# Reshaping a Nanobody Against an ATP-Binding Cassette Domain

The starting design is a 113-residue nanobody set against the helices, strands and loops of an ATP-binding cassette domain-containing protein from Mammaliicoccus. All structures and binding changes here are computed, not measured.

Target sequence: MIKLVNVSKEHQRNQLLNNINLEIERGKVYGFKGRNGSGKTMLLRAILGLIKVDGQVIINDKALKFGAKYPLKVGVFIEKPSIITEFTALKNLKLVAALKGITDINVMTKYLVELGLDYKDKRKVRKYSLGMKQKVGIAQTLMGEPELIVLDEPTNALDRKSIEKLVQILERLKQQGCTILIASHQFEDIESVVDEVVHIEAGALE

Starting binder: DVQLQASGGGSVQAGGSLRLSCVASQNSFIKFVMGWYRQVPGSQRERVALIAGSVIDYAGSVEGRFTISRDNAKNSIYLQMNNLKPEDSAVYYCRAIGITDYWGQGTQVTVSS

Numbering runs sequentially along each chain, without an antibody scheme. The binder's Val33, in CDR1, joins Ala52 and Val55, in CDR2, over a hydrophobic helix face formed by target Leu95, Ala98 and Leu99. CDR3 reaches target Ser82, Ile84, Leu50 and Val76, while the start of CDR1 meets the target loop around Gly67. Binder Asp1 and Asp57 form salt bridges with target Arg45 and Lys91, respectively.

Each candidate is compared with its parent, the best design so far.

## 1. A52L/I97T

Binder Ala52 rests against target Leu95 and Leu99, and Ile97, in CDR3, against target Ser82 and Ile84. With these swaps, the predicted complex weakens greatly, so the parent stays. The candidate cannot be placed reliably. Leucine may crowd the helix, or threonine may sacrifice hydrophobic contact.

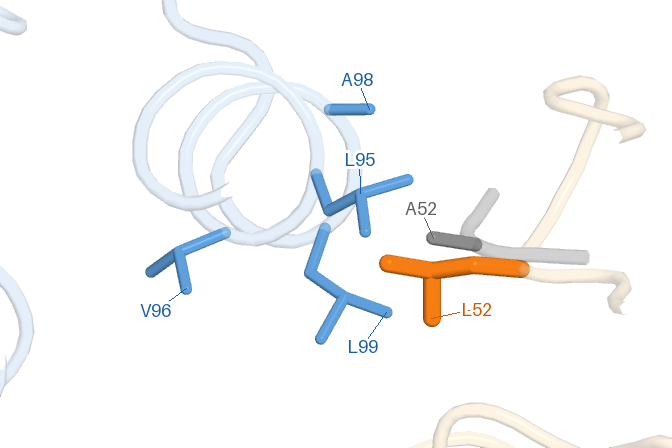
A52L, with the old side chain gray, the new one orange, and target Leu95, Val96, Ala98 and Leu99 blue. These views use one predicted model apiece and draw its polar contacts as dashes; the text goes by what most predictions agree on, which may be fewer bonds.

## 2. V33I/T100G

Binder Val33 touches target Leu99, while Thr100, in CDR3, grazes target Arg45 and Ser82. The computed outcome is a more stable complex, and this candidate becomes the parent. Ile33 reaches target Ile84 and Leu95 as well as Leu99, and Gly100 only brushes Ser82. Isoleucine's extra carbon plausibly fills a hydrophobic gap, although either swap could contribute.

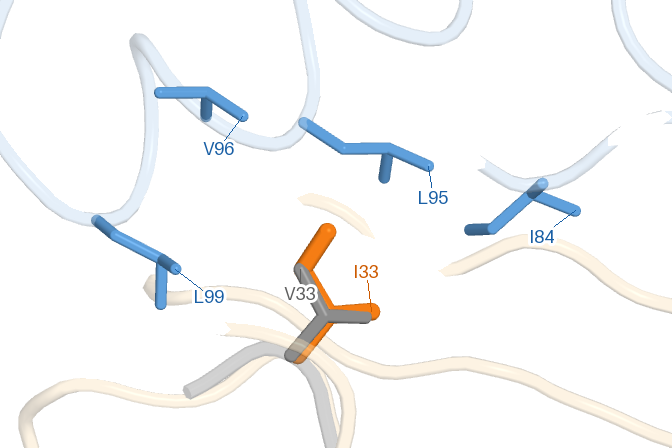
V33I among target Ile84, Leu95, Val96 and Leu99.

## 3. V55L/G98N/I99V

Binder Val55 touches target Ala98. In CDR3, the Gly98 backbone hydrogen-bonds to target Ser82, and Ile99 meets target Leu50 and Val76. Carrying these swaps, the nanobody is predicted to bind more strongly, and all three are kept.

Those contacts persist, Asn98 adds packing against target Leu99, and the binder's Gly100 backbone now bonds to Ser82. A better-seated CDR3 may explain the gain.

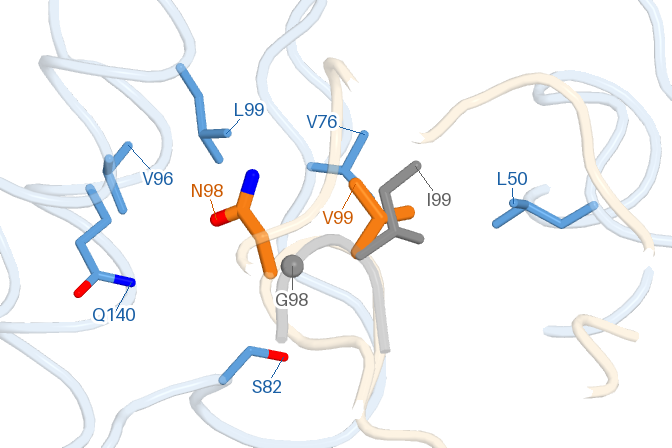
I99V and G98N with target Leu50, Val76, Ser82 and Leu99.

## 4. F32Y/L55Q/G100L

Phe32, in CDR1, skims target Leu99, Leu55 covers target Ala98, and Gly100 bonds to target Ser82. The swaps reduce predicted affinity and are dropped.

Tyr32 and Gln55 touch the same partners, but the Ser82 bond moves to binder Val99, which leaves target Leu50. The salt bridge to target Arg45 also breaks. Leucine may displace CDR3, and polar glutamine may suit the helix less well.

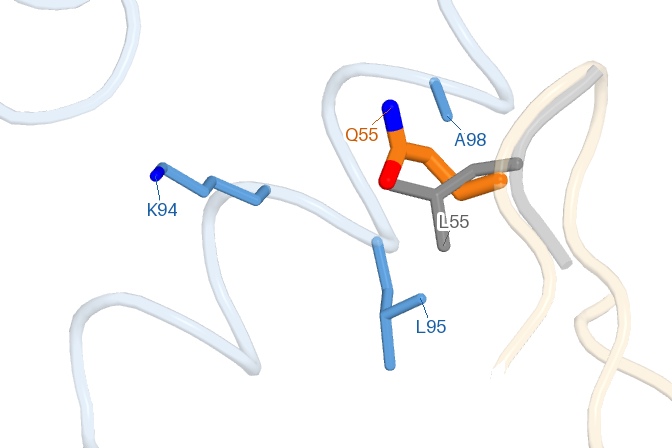
L55Q beside target Lys94, Leu95 and Ala98.

## 5. I30H/V99I

Ile30, in CDR1, lightly touches target Lys69 and Leu99, and Val99 sits against target Leu50 and Val76. The model reports essentially unaltered binding, so the parent stays. His30 leans on Lys69, and Ile99 keeps valine's partners, suggesting that either branched hydrophobe serves at position 99.

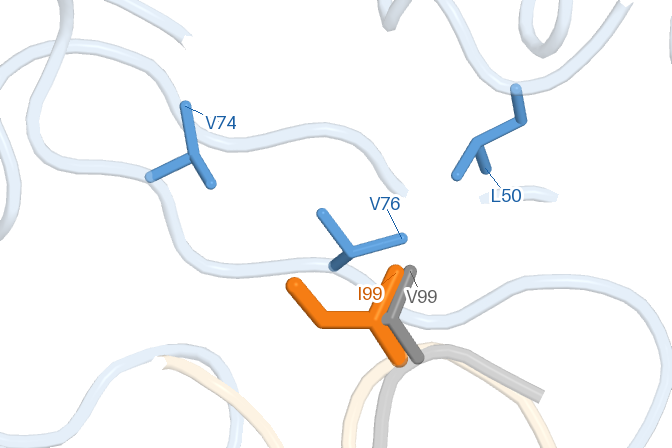
V99I with target Leu50, Val74 and Val76.

## 6. I97L/N98F

Binder Ile97 lies along target Ser82, Ile83 and Ile84, while Asn98 bonds through its backbone to Ser82 and touches target Leu99. Owing to this pair, the modelled complex weakens, and neither swap is kept.

Phe98 adds contact with target Val96, but Leu97 loses Ile83, binder Ile33 loses Ile84, and the bridge to target Arg45 disappears. Leucine's different branching or phenylalanine's bulk may disturb the fit.

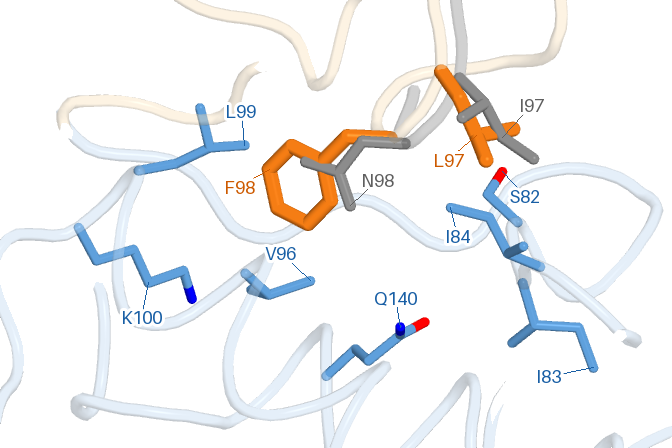
N98F and I97L with target Ser82, Ile83, Ile84, Val96 and Leu99.

## 7. Q26V/D57R

Gln26, in CDR1, rests on target Phe66, and Asp57, in CDR2, pairs with target Lys91. With both swaps, the nanobody is expected to bind far more weakly than the parent, which is retained. No dependable binding geometry emerges. Replacing a salt bridge with neighboring positive charges is a likely cause, though Q26V may share the blame.

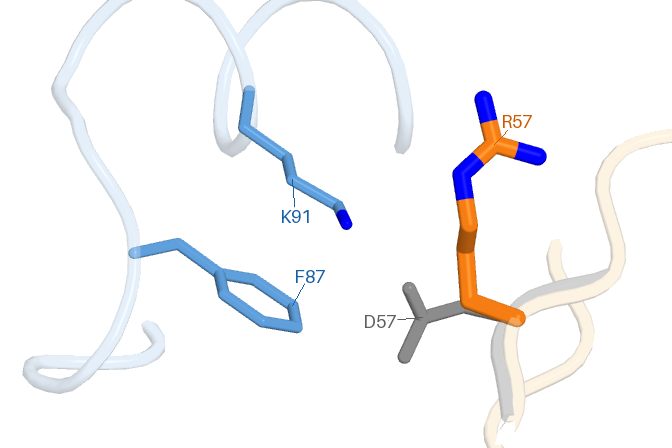
D57R laid onto the parent's pose, near target Phe87 and Lys91.

## 8. G53L/I97F/Y102F

Gly53, in CDR2, grazes target Ala98 and Leu99. Binder Ile97 spans target Ser82 to Ile84, and Tyr102, in CDR3, has no steady partner. These substitutions lower computed affinity and are set aside.

Leu53 reaches Leu99, and Phe102 stays unengaged. Phe97 loses target Ile83, binder Ile33 loses Ile84, and binder Asp1 trades target Arg45 for Lys9. The packing losses echo I97L, hinting that isoleucine's shape matters.

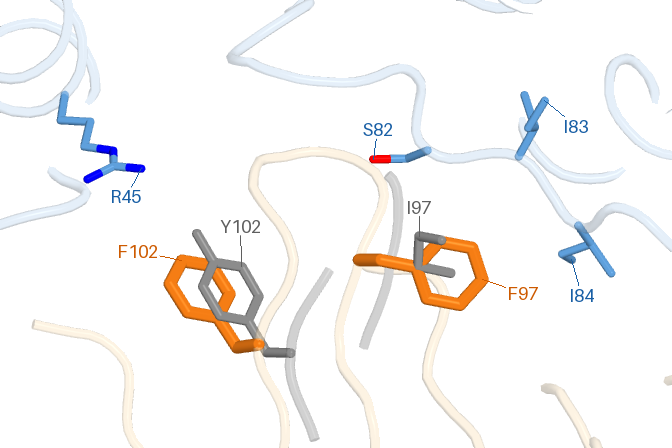
I97F and Y102F with target Arg45, Ser82, Ile83 and Ile84.

## 9. N27D/G53S/N98R

Asn27, in CDR1, shares a backbone hydrogen bond with target Gly67. Binder Gly53 skims the helix, and Asn98 contacts target Ser82 and Leu99. The model indicates impaired binding, leaving the parent in place.

Asp27 loses the Gly67 bond, and Ser53 touches target Ala98. Arg98 bonds to the backbone of target Val74 but approaches target Lys100. Charge repulsion and a looser CDR1 may outweigh the new contacts.

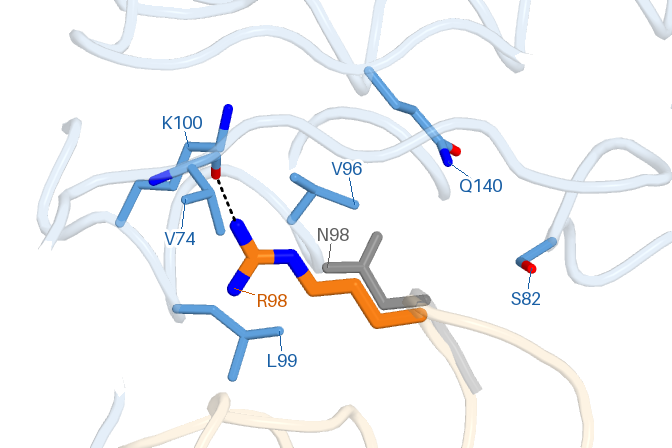
N98R with target Val74, Ser82, Leu99 and Lys100.

## 10. Q26N/A52Y

Binder Gln26 meets target Phe66, and Ala52 nestles against target Leu95 and Leu99. Owing to these swaps, the predicted complex weakens sharply, and the parent stands.

Asn26 only brushes target Gly67. Tyr52 contacts target Leu95 and Ala98, while binder Ile33, Leu55 and Asn98 lose their holds on target Ile84, Ala98 and Ser82, respectively. As with A52L, a large side chain may pry the surfaces apart.

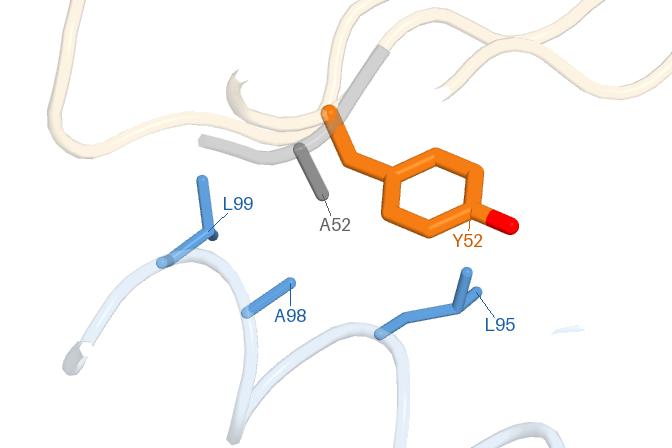
A52Y beside target Leu95, Ala98 and Leu99.

## 11. S28L/K31E

In CDR1, Ser28 has no lasting target contact, and Lys31 lies against target Tyr70. The predicted outcome is a stabilized complex, making this the new parent.

Leu28 packs against target Leu48, Leu50 and Tyr70. Glu31 touches target Val74 and forms a salt bridge with target Lys100. Binder Asn27 gains contacts with target Gly49, Leu64 and the Lys65 backbone. Hydrophobic burial and charge pairing probably outweigh the loss of Asp1's bridge to target Arg45 and Asn98's bond to target Ser82.

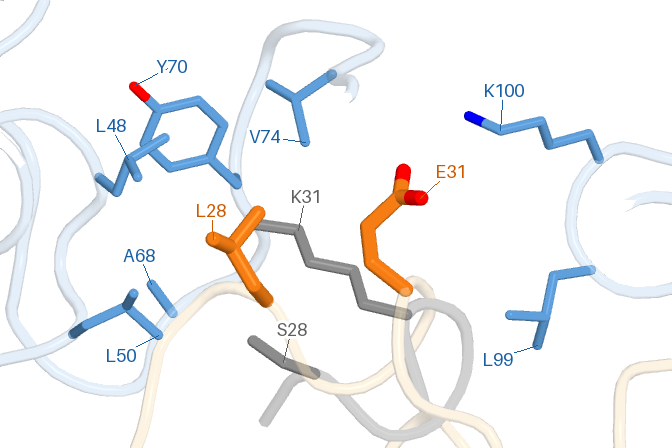
K31E and S28L with target Leu48, Leu50, Tyr70, Val74 and Lys100.

## 12. L55F/G100Y

Binder Leu55 covers target Ala98, and the Gly100 backbone bonds to target Ser82. Carrying both aromatics, the candidate is predicted to be a much weaker binder and is discarded.

Phe55 meets target Lys91 and Leu95, and Tyr100 hydrogen-bonds to target Arg45. However, the binder shifts, and its Asn27 loses the recently gained contacts. Accommodating the rings may pull CDR1 out of position.

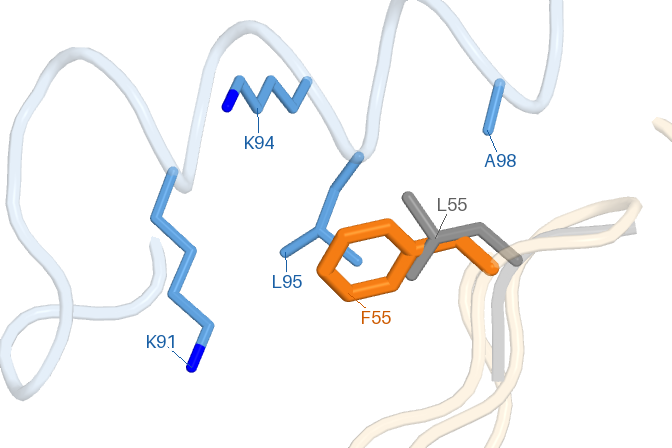
L55F with target Lys91, Lys94, Leu95 and Ala98.

## 13. G53L/G100A

Binder Gly53 just reaches target Ala98 and Leu99, while Gly100 bonds to target Ser82. The swaps greatly reduce modelled affinity, so both glycines stay.

Leu53 settles on Leu99, but Ala100 loses the Ser82 bond, and binder Asn27 again releases target Gly49, Leu64 and Lys65. Glycine needs little room and allows unusual backbone angles, which may matter at either site.

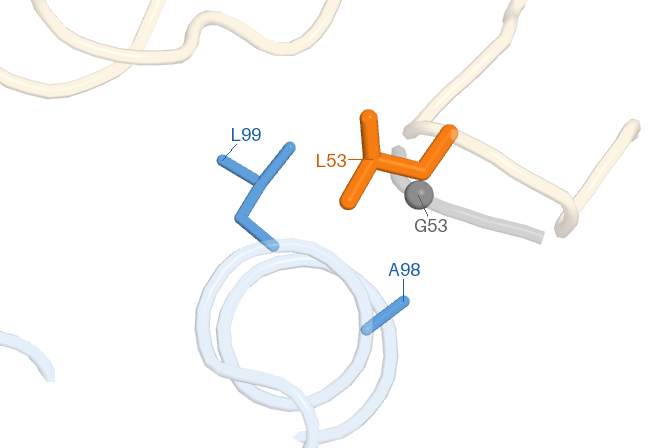
G53L beside target Ala98 and Leu99.

## 14. I33V/N98D/G100S

Binder Ile33 contacts target Ile84, Leu95 and Leu99, Asn98 also touches Leu99, and Gly100 bonds to target Ser82. The model returns severely impaired binding, and the parent is kept.

Val33 scarcely reaches its partners, and Asp98 leaves Leu99. Backbone bonding to Ser82 passes from position 100 to binder Asp98 and Val99, while binder Asn27 loosens. Thinner packing and a rearranged CDR3 are plausible causes.

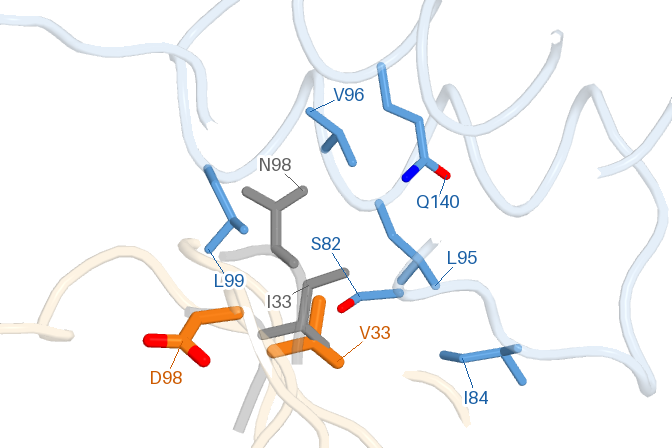
I33V and N98D with target Ser82, Ile84, Leu95 and Leu99.

## 15. L28P/F32A

Binder Leu28 sits among target Leu48, Leu50 and Tyr70, whereas Phe32 merely grazes target Leu99. With this pair, the computed complex weakens, and the parent remains.

Ala32 still grazes Leu99, but Pro28 makes no steady contact, and binder Asn27 loses target Leu64 and its bonds to the Lys65 and Ala68 backbones. Proline probably removes a hydrophobic anchor and constrains the loop.

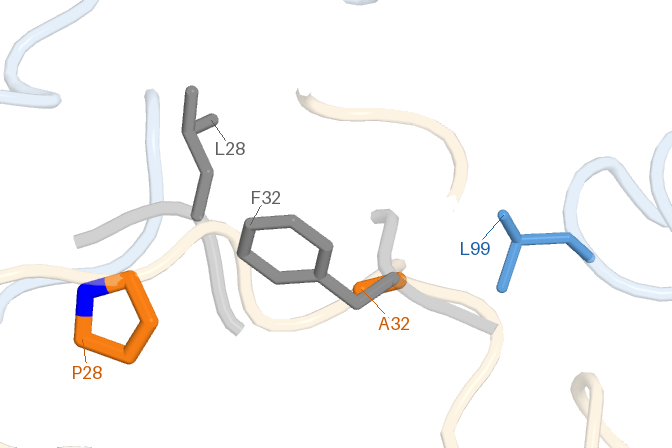
L28P and F32A, with the parent laid onto the new pose and target Leu99 drawn.

## 16. G53I/V99T

Binder Gly53 skims target Ala98 and Leu99, and Val99 rests on target Val76. The predicted outcome is a strongly destabilized complex, and neither swap is adopted.

Ile53 packs against Leu99 and Thr99 retains Val76, yet binder Asn27 loses target Gly49, Leu64 and Lys65. Bulk at position 53 may tilt the binder, and threonine's hydroxyl may be costly against a nonpolar surface.

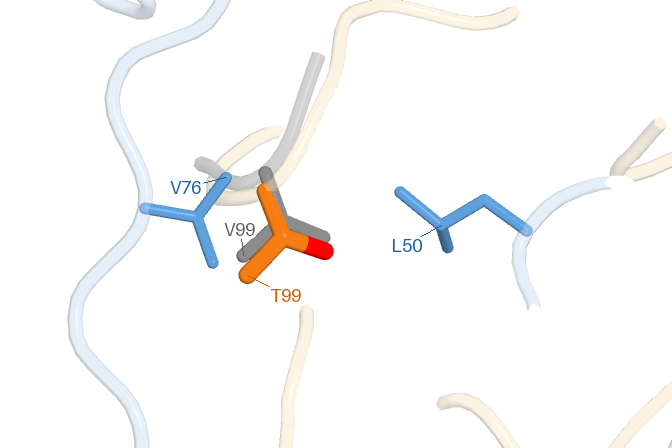
V99T beside target Leu50 and Val76.

## The resulting design

Candidate 11 is the best overall, with far better predicted binding than the start. It carries S28L/K31E/V33I/V55L/G98N/I99V/T100G.

Final binder: DVQLQASGGGSVQAGGSLRLSCVASQNLFIEFIMGWYRQVPGSQRERVALIAGSLIDYAGSVEGRFTISRDNAKNSIYLQMNNLKPEDSAVYYCRAINVGDYWGQGTQVTVSS

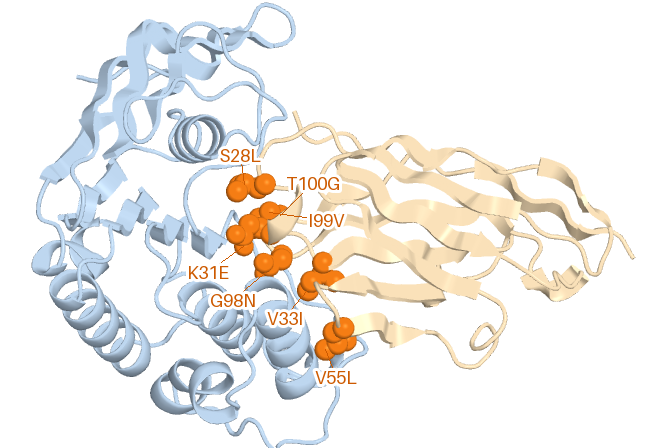
The final complex, with the target pale blue, the binder pale orange and side chains that differ from the start as orange spheres.

## What this target wants

Because swaps always come in groups, preferences at single positions are inferences. The predictions favor aliphatic side chains of matched size: Leu28 against target Leu48, Leu50 and Tyr70, Ile33 and Leu55 on the target helix, Ile97 along target Ser82 to Ile84, and valine or isoleucine at 99 against target Val76.

They also favor acidic residues at binder positions 31 and 57, facing target Lys100 and Lys91. Asn27 bonds to the target backbone around Gly67, Asn98 rests on target Leu99, and binder Arg47 and Leu50, never varied, cover target Phe87.

Small residues appear equally important: alanine at binder position 52 and glycine at 53 and 100. The predictions disfavor enlarging these, putting polar groups at 55, 97 or 99, or placing positive charge near the target's lysines. Above all, they disfavor gaining a local contact at the expense of CDR1's hold on the target loop.